Researcher: How does a helical minibinder grip a site on a bacterial ester cyclase where exposed aromatic and aliphatic side chains on strands lie among charged and polar ones? It has to cover the greasy parts without leaving polar groups unpartnered.

The target is: MTGTEVSGHDEAEALKSVVRRNTEQVQGQGDFALFEELFADDFVDHTPQPGTTPDKAGVLVLYKRLRGAFPDFRPEIHWQTVDAGIVTTFKTYHGTHLGEFLGIAATGRVIQFETVDAMRVRDGRITDHWGVANLYSVLQQLGQLPNP

The starting binder is: GEAAEELLRAMEALQELQEEFEDDDDDADREEERRRRLAKAYQKVYKLFKKLARELGDDGDDEDEEEFDRRFGSNRRAFARMFRFVRRDLRREQ

Predicted starting complex, target first:
């Protein structure tokens, strides 16, 4: 009997790796040549951030804005899971606010914010994204929202 | 599976809720209600993610349940940060 239990684990780890490489190398290190390899040309963002288009170009704009505002932008992955080709990741992003972000001039403040996202991977490429981030918390950390 | 699909629907619902609030004015009572609805929607996403992680990250043994709770619980600070603003509002500290 072949050891097919290992095969299923290996496939899940390969899918997680695609997403982890995007998170750590593209977002965290600015490897935009890798971005072009990892995202499908027909990618759809089902939860696009304000001011971005729901496609591959929109994600590129977002990633460059984040790195421009936070030159030390660094993801910290806490947990990943896979179901039916969809990789779900829980992570914290870290950064120092050293460039304009959302119309807010650099404050020098250190921020952290959590995300949960889900990305469908097909043929080694990311084809879909769903995600949530507590941007409300970011604005509070930057002094832009009232404290209670 | 079903757990992942529930999570995706919750993420889309949260997006729709956020878009709904982008069109609102600066009414203070409506702003507080918006925050409460958003906090609940975020909490639902994290609860569904935990459910998914338990169902799919389990290596199939009952002894793993305590280890799962410990490993997943190591993210407690990150979860608490997600809701920190809402909790301060709800406590009404002066």
């Amino acid at each position: 009997m072949t050891g097919t239990e290992v095969s299923g684990h290996d496939e899940a780890e390969a899918l997680k790796s695609v997403v982890r490489r995007n998170t750590e190398q593209v977002q965290g290190q600015g490897d935009f040549a890798l971005f072009e390899e990892l995202f499908a040309d027909d990618f759809v963002d089902h939860t696009p951030q304000p001011g971005t288009t729901p496609d591959k170009a929109g994600v590129l704009v977002l990633y460059k804005r984040l790195r421009g505002a936070f030159p030390d932008f660094r993801p910290e992955i806490h947990w990943q899971t896979v179901d039916a080709g969809i990789v779900t990741t829980f992570k914290t992003y870290h950064g120092t606010h050293l460039g304009e972000f959302l119309g807010i001039a650099a404050t020098g403040r250190v921020i952290q914010f959590e995300t949960v996202d889900a990305m469908r991977v097909r043929d080694g490429r990311i084809t879909d994204h769903w995600g949530v981030a507590n941007l409300y918390s970011v604005l509070q950390q930057l002094g832009q929202l009232p404290n209670p | 599976g079903e757990a992942a699909e529930e999570l995706l629907r919750a993420m889309e619902a949260l997006q729709e809720l956020q878009e709904e609030f982008e069109d609102d004015d600066d009414d203070a009572d409506r702003e507080e209600e918006r925050r409460r609805r958003l906090a609940k929607a975020y909490q639902k996403v994290y609860k569904l993610f935990k459910k998914l992680a338990r169902e799919l990250g389990d290596d199939g043994d009952d002894e793993d349940e305590e280890e799962f709770d410990r490993r997943f619980g190591s993210n407690r600070r990150a979860f608490a940060r997600m809701f920190r603003f809402v909790r301060r509002d709800l406590r009404r500290e002066q």

Modeller: Every structure and binding outcome here is a prediction, with no affinity measurement behind it.

Researcher: With the starting binder as the template, what does M11N+L14R+L52A+D89L do?

Modeller: It ranks far worse, with no reliable pose. In the template, first-helix M11 and L14 cover target V132, M11 also reaches W130, and second-helix L52 rests on target T81. Making these polar or small probably strips away hydrophobic packing, though no mutation is isolated.

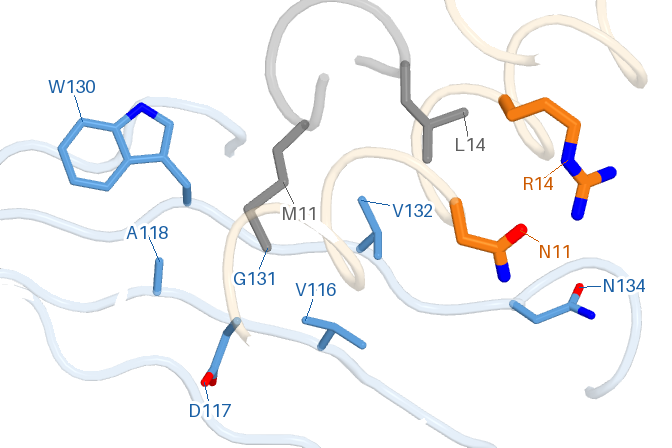
M11N and L14R overlaid on the earlier pose near target V116, W130 and V132, with old side chains gray, new ones orange and target residues blue. Only one of the repeated predictions is pictured each time, with dashes for its possible hydrogen bonds; some don't hold up in repeat predictions, and the text doesn't count them.

Researcher: And G1K+L7I+E12K+A53R?

Modeller: Predicted affinity falls sharply, and the placement is uncertain. Binder E12 hydrogen-bonds to target W130, whose ring NH lysine cannot accept a bond from. Arginine also needs far more room than A53 occupies against target W79. Either could contribute.

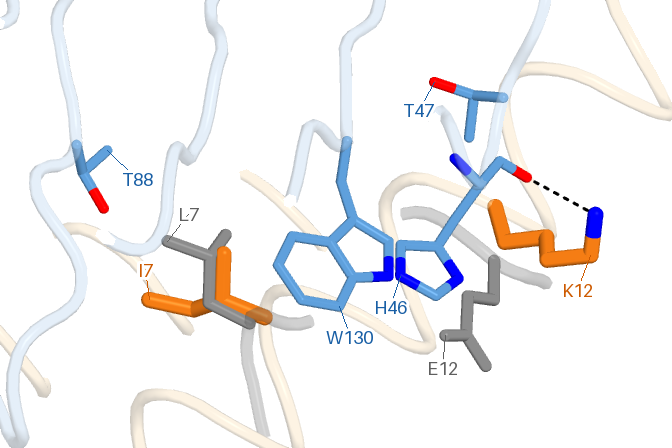
E12K and L7I with target H46, T47, T88 and W130.

Researcher: What about F21L alone?

Modeller: It is a far poorer predicted binder, without a dependable pose. First-helix F21 has no stable target contact in the template, so contacts don't explain this.

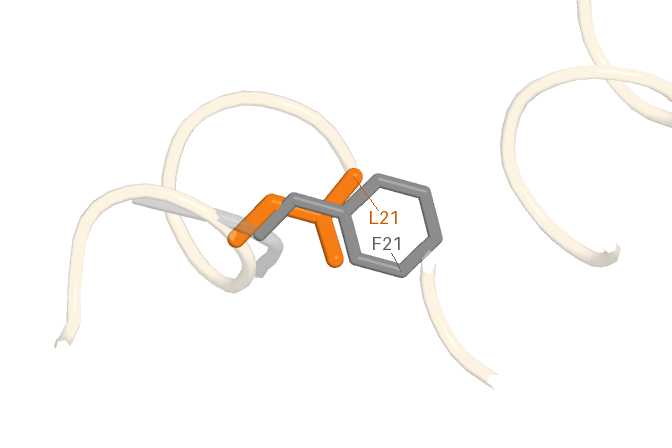
F21L, with no target residue close enough to draw.

Researcher: E63M?

Modeller: This also ranks far worse and finds no clear pose. It removes a charge from the third helix, but E63 holds no lasting target contact, leaving the cause unclear.

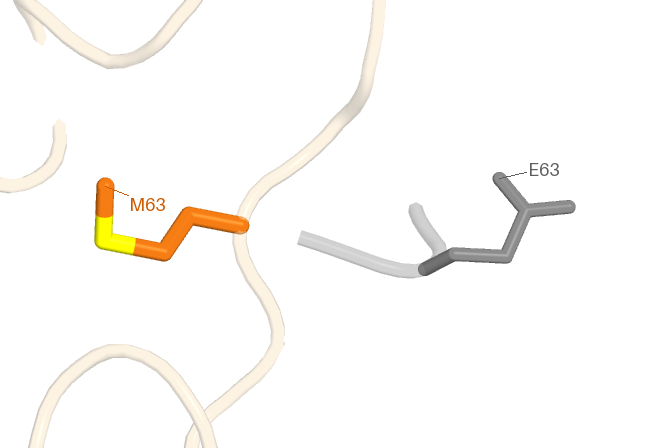
E63M overlaid on the earlier pose, with no target residue near enough to show.

Researcher: How does M82F fare?

Modeller: Predicted affinity falls. Third-helix M82 lies against target N134 and hydrogen-bonds to it through its backbone. A rigid ring may fit this template less easily than flexible methionine, but the candidate's pose is too uncertain to tell.

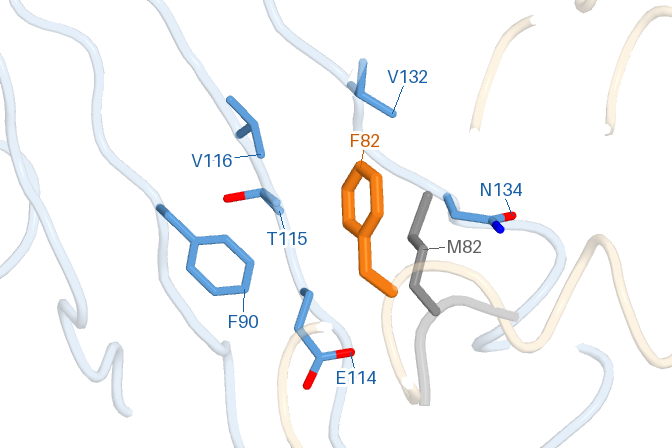
M82F with target F90, E114, V116, V132 and N134.

Researcher: What happens with L14Y+V45K+L52F+A78R?

Modeller: The candidate ranks far worse, again without a trustworthy pose. Binder L14, V45 and A78 lie near hydrophobic target V132 or F90, and L52 meets target T81. All grow and two become charged, so crowding or buried charge is plausible. The starting binder remains the template.

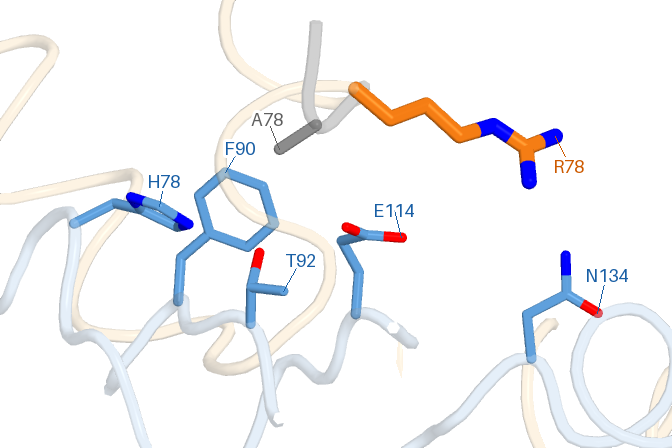
A78R overlaid on the earlier pose near target H78, F90 and E114.

Researcher: And L56E?

Modeller: That is a better predicted binder and becomes the template. Second-helix L56 sits against target D83, a poor partner for a greasy side chain. Glutamate instead forms a salt bridge with target K16 and a hydrogen bond to T81, which likely explains the gain. Elsewhere, binder F21 now meets target Y136.

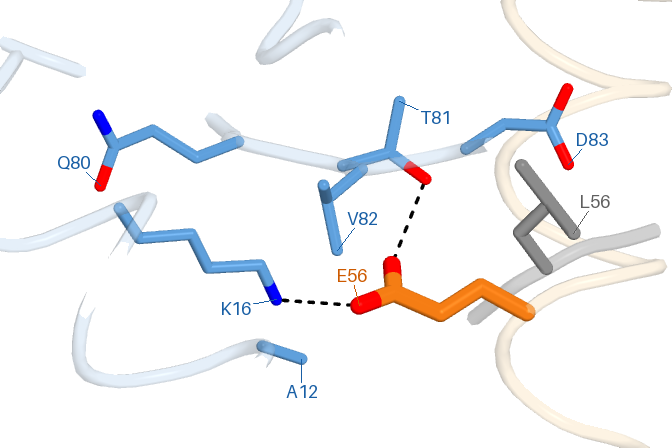
L56E with target K16, T81, V82 and D83.

Researcher: What does Q15H+R71E+M82F do on that template?

Modeller: Predicted affinity rises, and all three mutations carry forward. Binder M82 lies along target E114, T115, V116 and V132; phenylalanine keeps these and adds target F90, an aromatic partner. Binder H15 packs on target T47 and P48 without glutamine's hydrogen bond, while position 71 stays against target W79. M82F ranked worse alone earlier, so its effect may depend on context, or its companions may supply the gain.

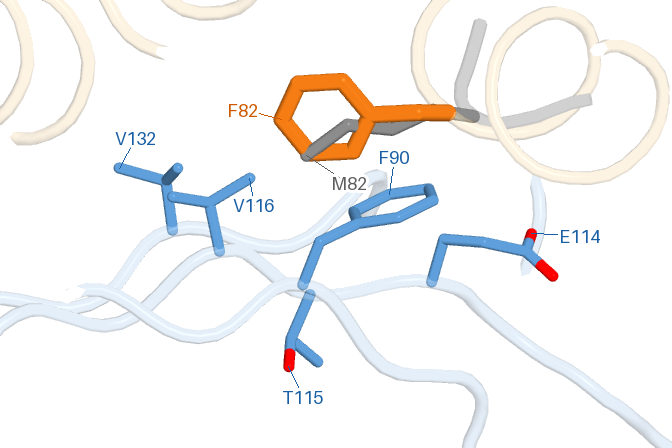
M82F with target F90, E114, T115, V116 and V132.

Researcher: How about E22L+D25V+G57V+A78V?

Modeller: It ranks better, giving a new template. Binder positions 22 and 25 trade acids without stable contacts for hydrophobic side chains that graze target L135, L139 and L145. Binder Q18 gains hydrogen bonds to the backbone of target A133 and L135. Binder V78 keeps target H78 but loses F90, and V57 has no regular partner. Removing charge beside the leucines may help, though the credit cannot be divided.

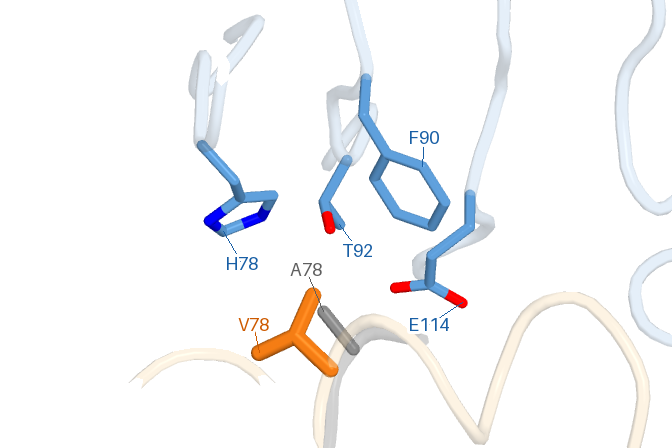
A78V with target H78, F90, T92 and E114.

Researcher: L17I+Y42F+F82M+F85V?

Modeller: Predicted affinity falls. Without its hydroxyl, second-helix position 42 loses the hydrogen bond to target A133's backbone. Binder M82 gives up target V132, and V85, in the tail loop, gives up target N134. Position 17 stays clear of the target. These small losses may add up.

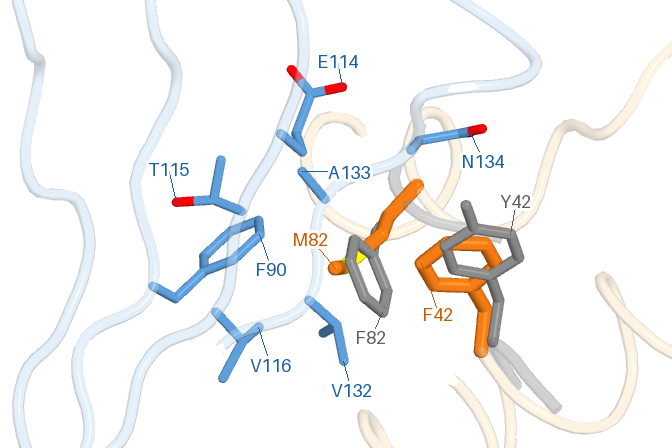
F82M and Y42F with target F90, V116, V132, A133 and N134.

Researcher: What about F72M+F79R+F85V?

Modeller: This is a poorer predicted binder. Third-helix F79 packs on target F90, whereas arginine makes no lasting contact, and binder V85 only brushes target Y136. Binder M72 keeps target W79 and adds F90, apparently too little to compensate.

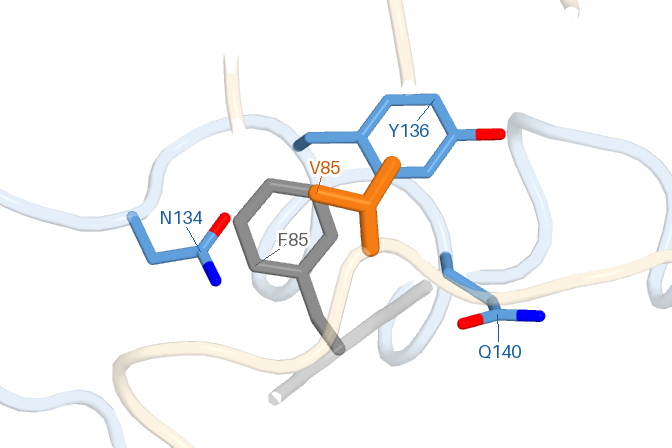
F85V with target N134, Y136 and Q140.

Researcher: And H15N+E19S+E71T+F79W?

Modeller: It ranks worse. Binder N15 loses the hydrogen bond that H15 makes to target P48's backbone in this template, and short S19 scarcely reaches target P50. Binder T71 still meets target W79. Tryptophan at binder position 79 loses target F90, suggesting that being aromatic is not enough there.

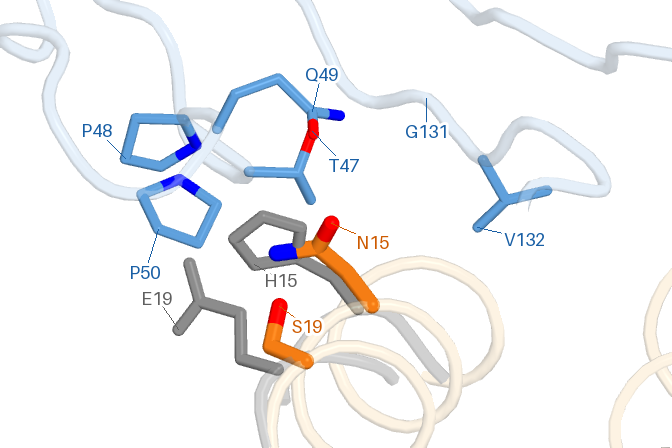
H15N and E19S with target T47, P48, Q49 and P50.

Researcher: What comes of Y42L+F79R+F82M?

Modeller: Predicted affinity drops. Binder L42 retains target N134 but cannot hydrogen-bond to A133. Binder R79 again leaves target F90, and M82 loses target T115, V116 and V132. Thinner coverage of the strands is a likely contributor.

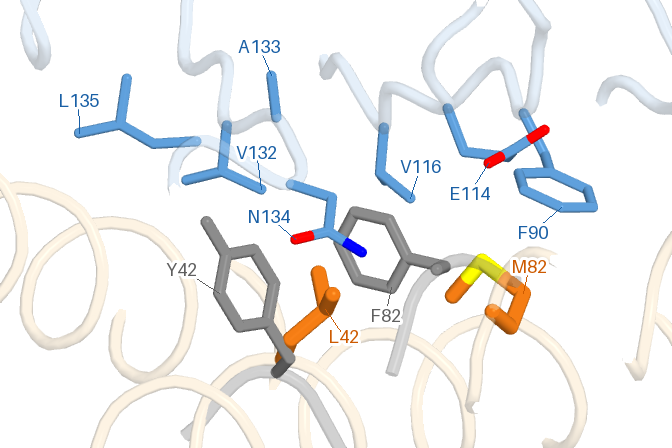
F82M and Y42L with target F90, V116, V132, A133 and N134.

Researcher: How does A53H do?

Modeller: It is a far poorer predicted binder. Histidine touches target W79 and T81 just as alanine does, but neighbouring binder F49 and L52 both lose T81. The bulkier ring probably props the second helix away from the strand.

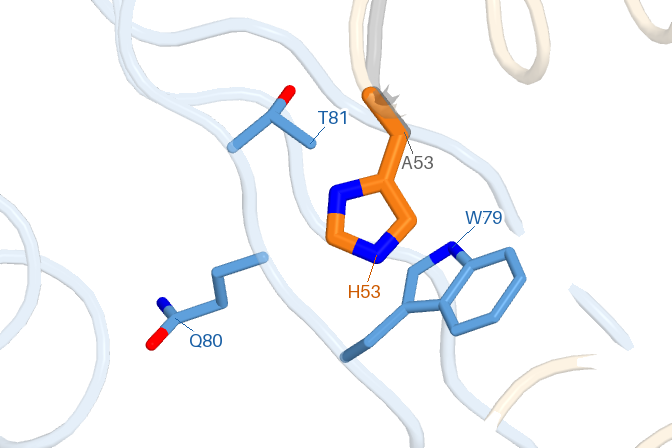
A53H with target W79, Q80 and T81.

Researcher: L8M+E19D+V25I?

Modeller: Predicted affinity is essentially unchanged, so the template stays. Methionine replaces leucine against target W130, binder I25 reaches target L145 more fully, and shorter D19 draws back from target P50. These conservative swaps may be neutral or may cancel.

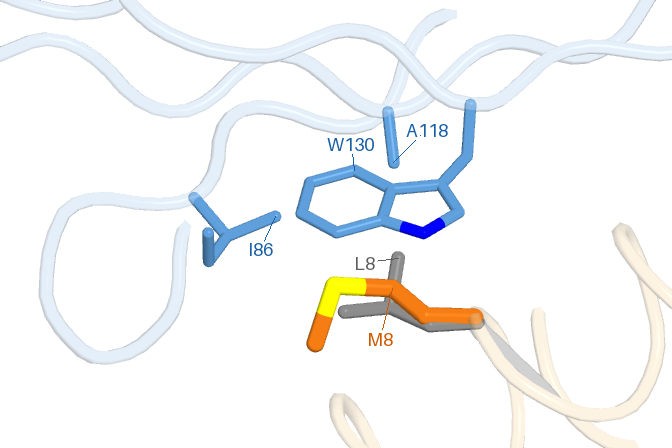
L8M with target I86, A118 and W130.

Researcher: What about L8S+Y42N+E56Q?

Modeller: The candidate ranks worse. Neutral Q56 loses the salt bridge to target K16 and the hydrogen bond to T81, bonding to V82's backbone instead. Binder N42 has no stable contact here, and S8 offers target W130 less hydrophobic surface. The result fits a role for the charge at 56 without isolating it.

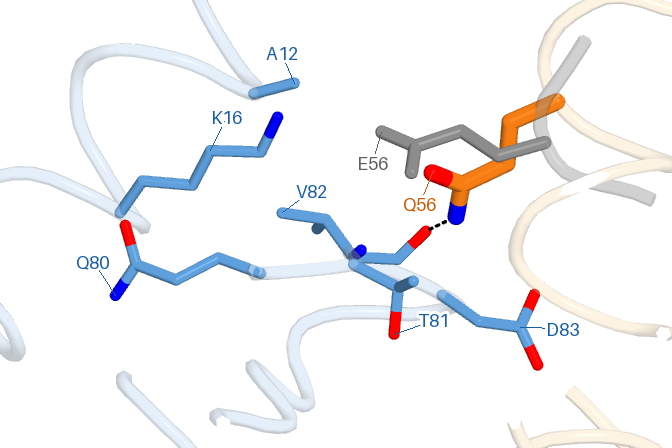
E56Q with target K16, T81, V82 and D83.

Researcher: And Y42N+N75L+Q94E?

Modeller: Predicted affinity rises, making this the template. Third-helix N75 only skims target H78 and W79, while leucine packs against both rings. This time binder N42 keeps tyrosine's hydrogen bond to target A133's backbone, though it loses the packing. Terminal E94, like the glutamine, has no steady partner. The leucine is a plausible source of the gain, but is not tested alone.

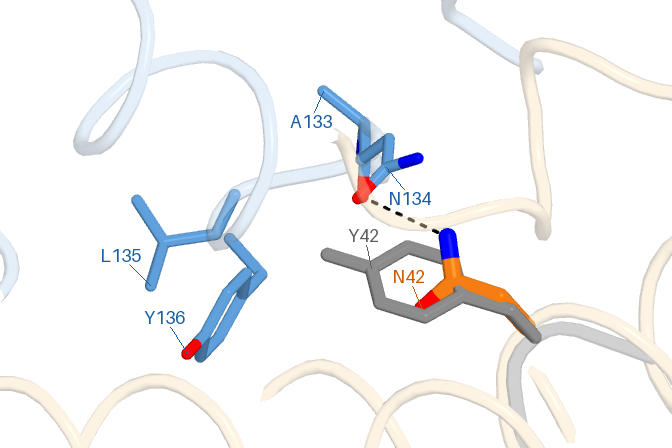
Y42N with target A133, N134, L135 and Y136.

Researcher: Which design comes out best overall?

Modeller: That one, which ranks far better than the start and has a confidently predicted interface. It carries Q15H+E22L+D25V+Y42N+L56E+G57V+R71E+N75L+A78V+M82F+Q94E.

Its sequence is: GEAAEELLRAMEALHELQEEFLDDVDDADREEERRRRLAKANQKVYKLFKKLAREEVDDGDDEDEEEFDREFGSLRRVFARFFRFVRRDLRREE

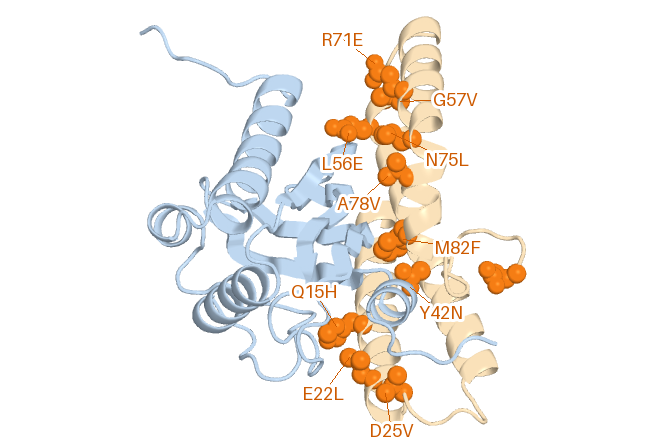
The final complex, with the target pale blue, the binder pale orange and side chains that differ from the start as orange spheres.

Researcher: So what does this target want from a binder?

Modeller: The predictions favor hydrophobic cover over the strands. Binder L8, M11 and L14 lie over target W130 and V132; F49, F68, F72 and L75 surround target W79; and F79 and F82 meet target F90. Binder F21 and L22 extend that cover to the target helix around L135.

They also favor matched polar partners: an acid at binder position 56 for target K16, E12 for target W130, R81 for target E114, and hydrogen-bonding side chains at 18 and 42 for target A133's backbone. Single mutations give the clearest advice: use glutamate at 56, keep 53 small, and retain F21 and E63, although contacts leave those last two results unexplained. Combined mutations suggest, less firmly, avoiding polar or charged replacements at 11 and 14, arginine or tryptophan at 79, and valine at 85.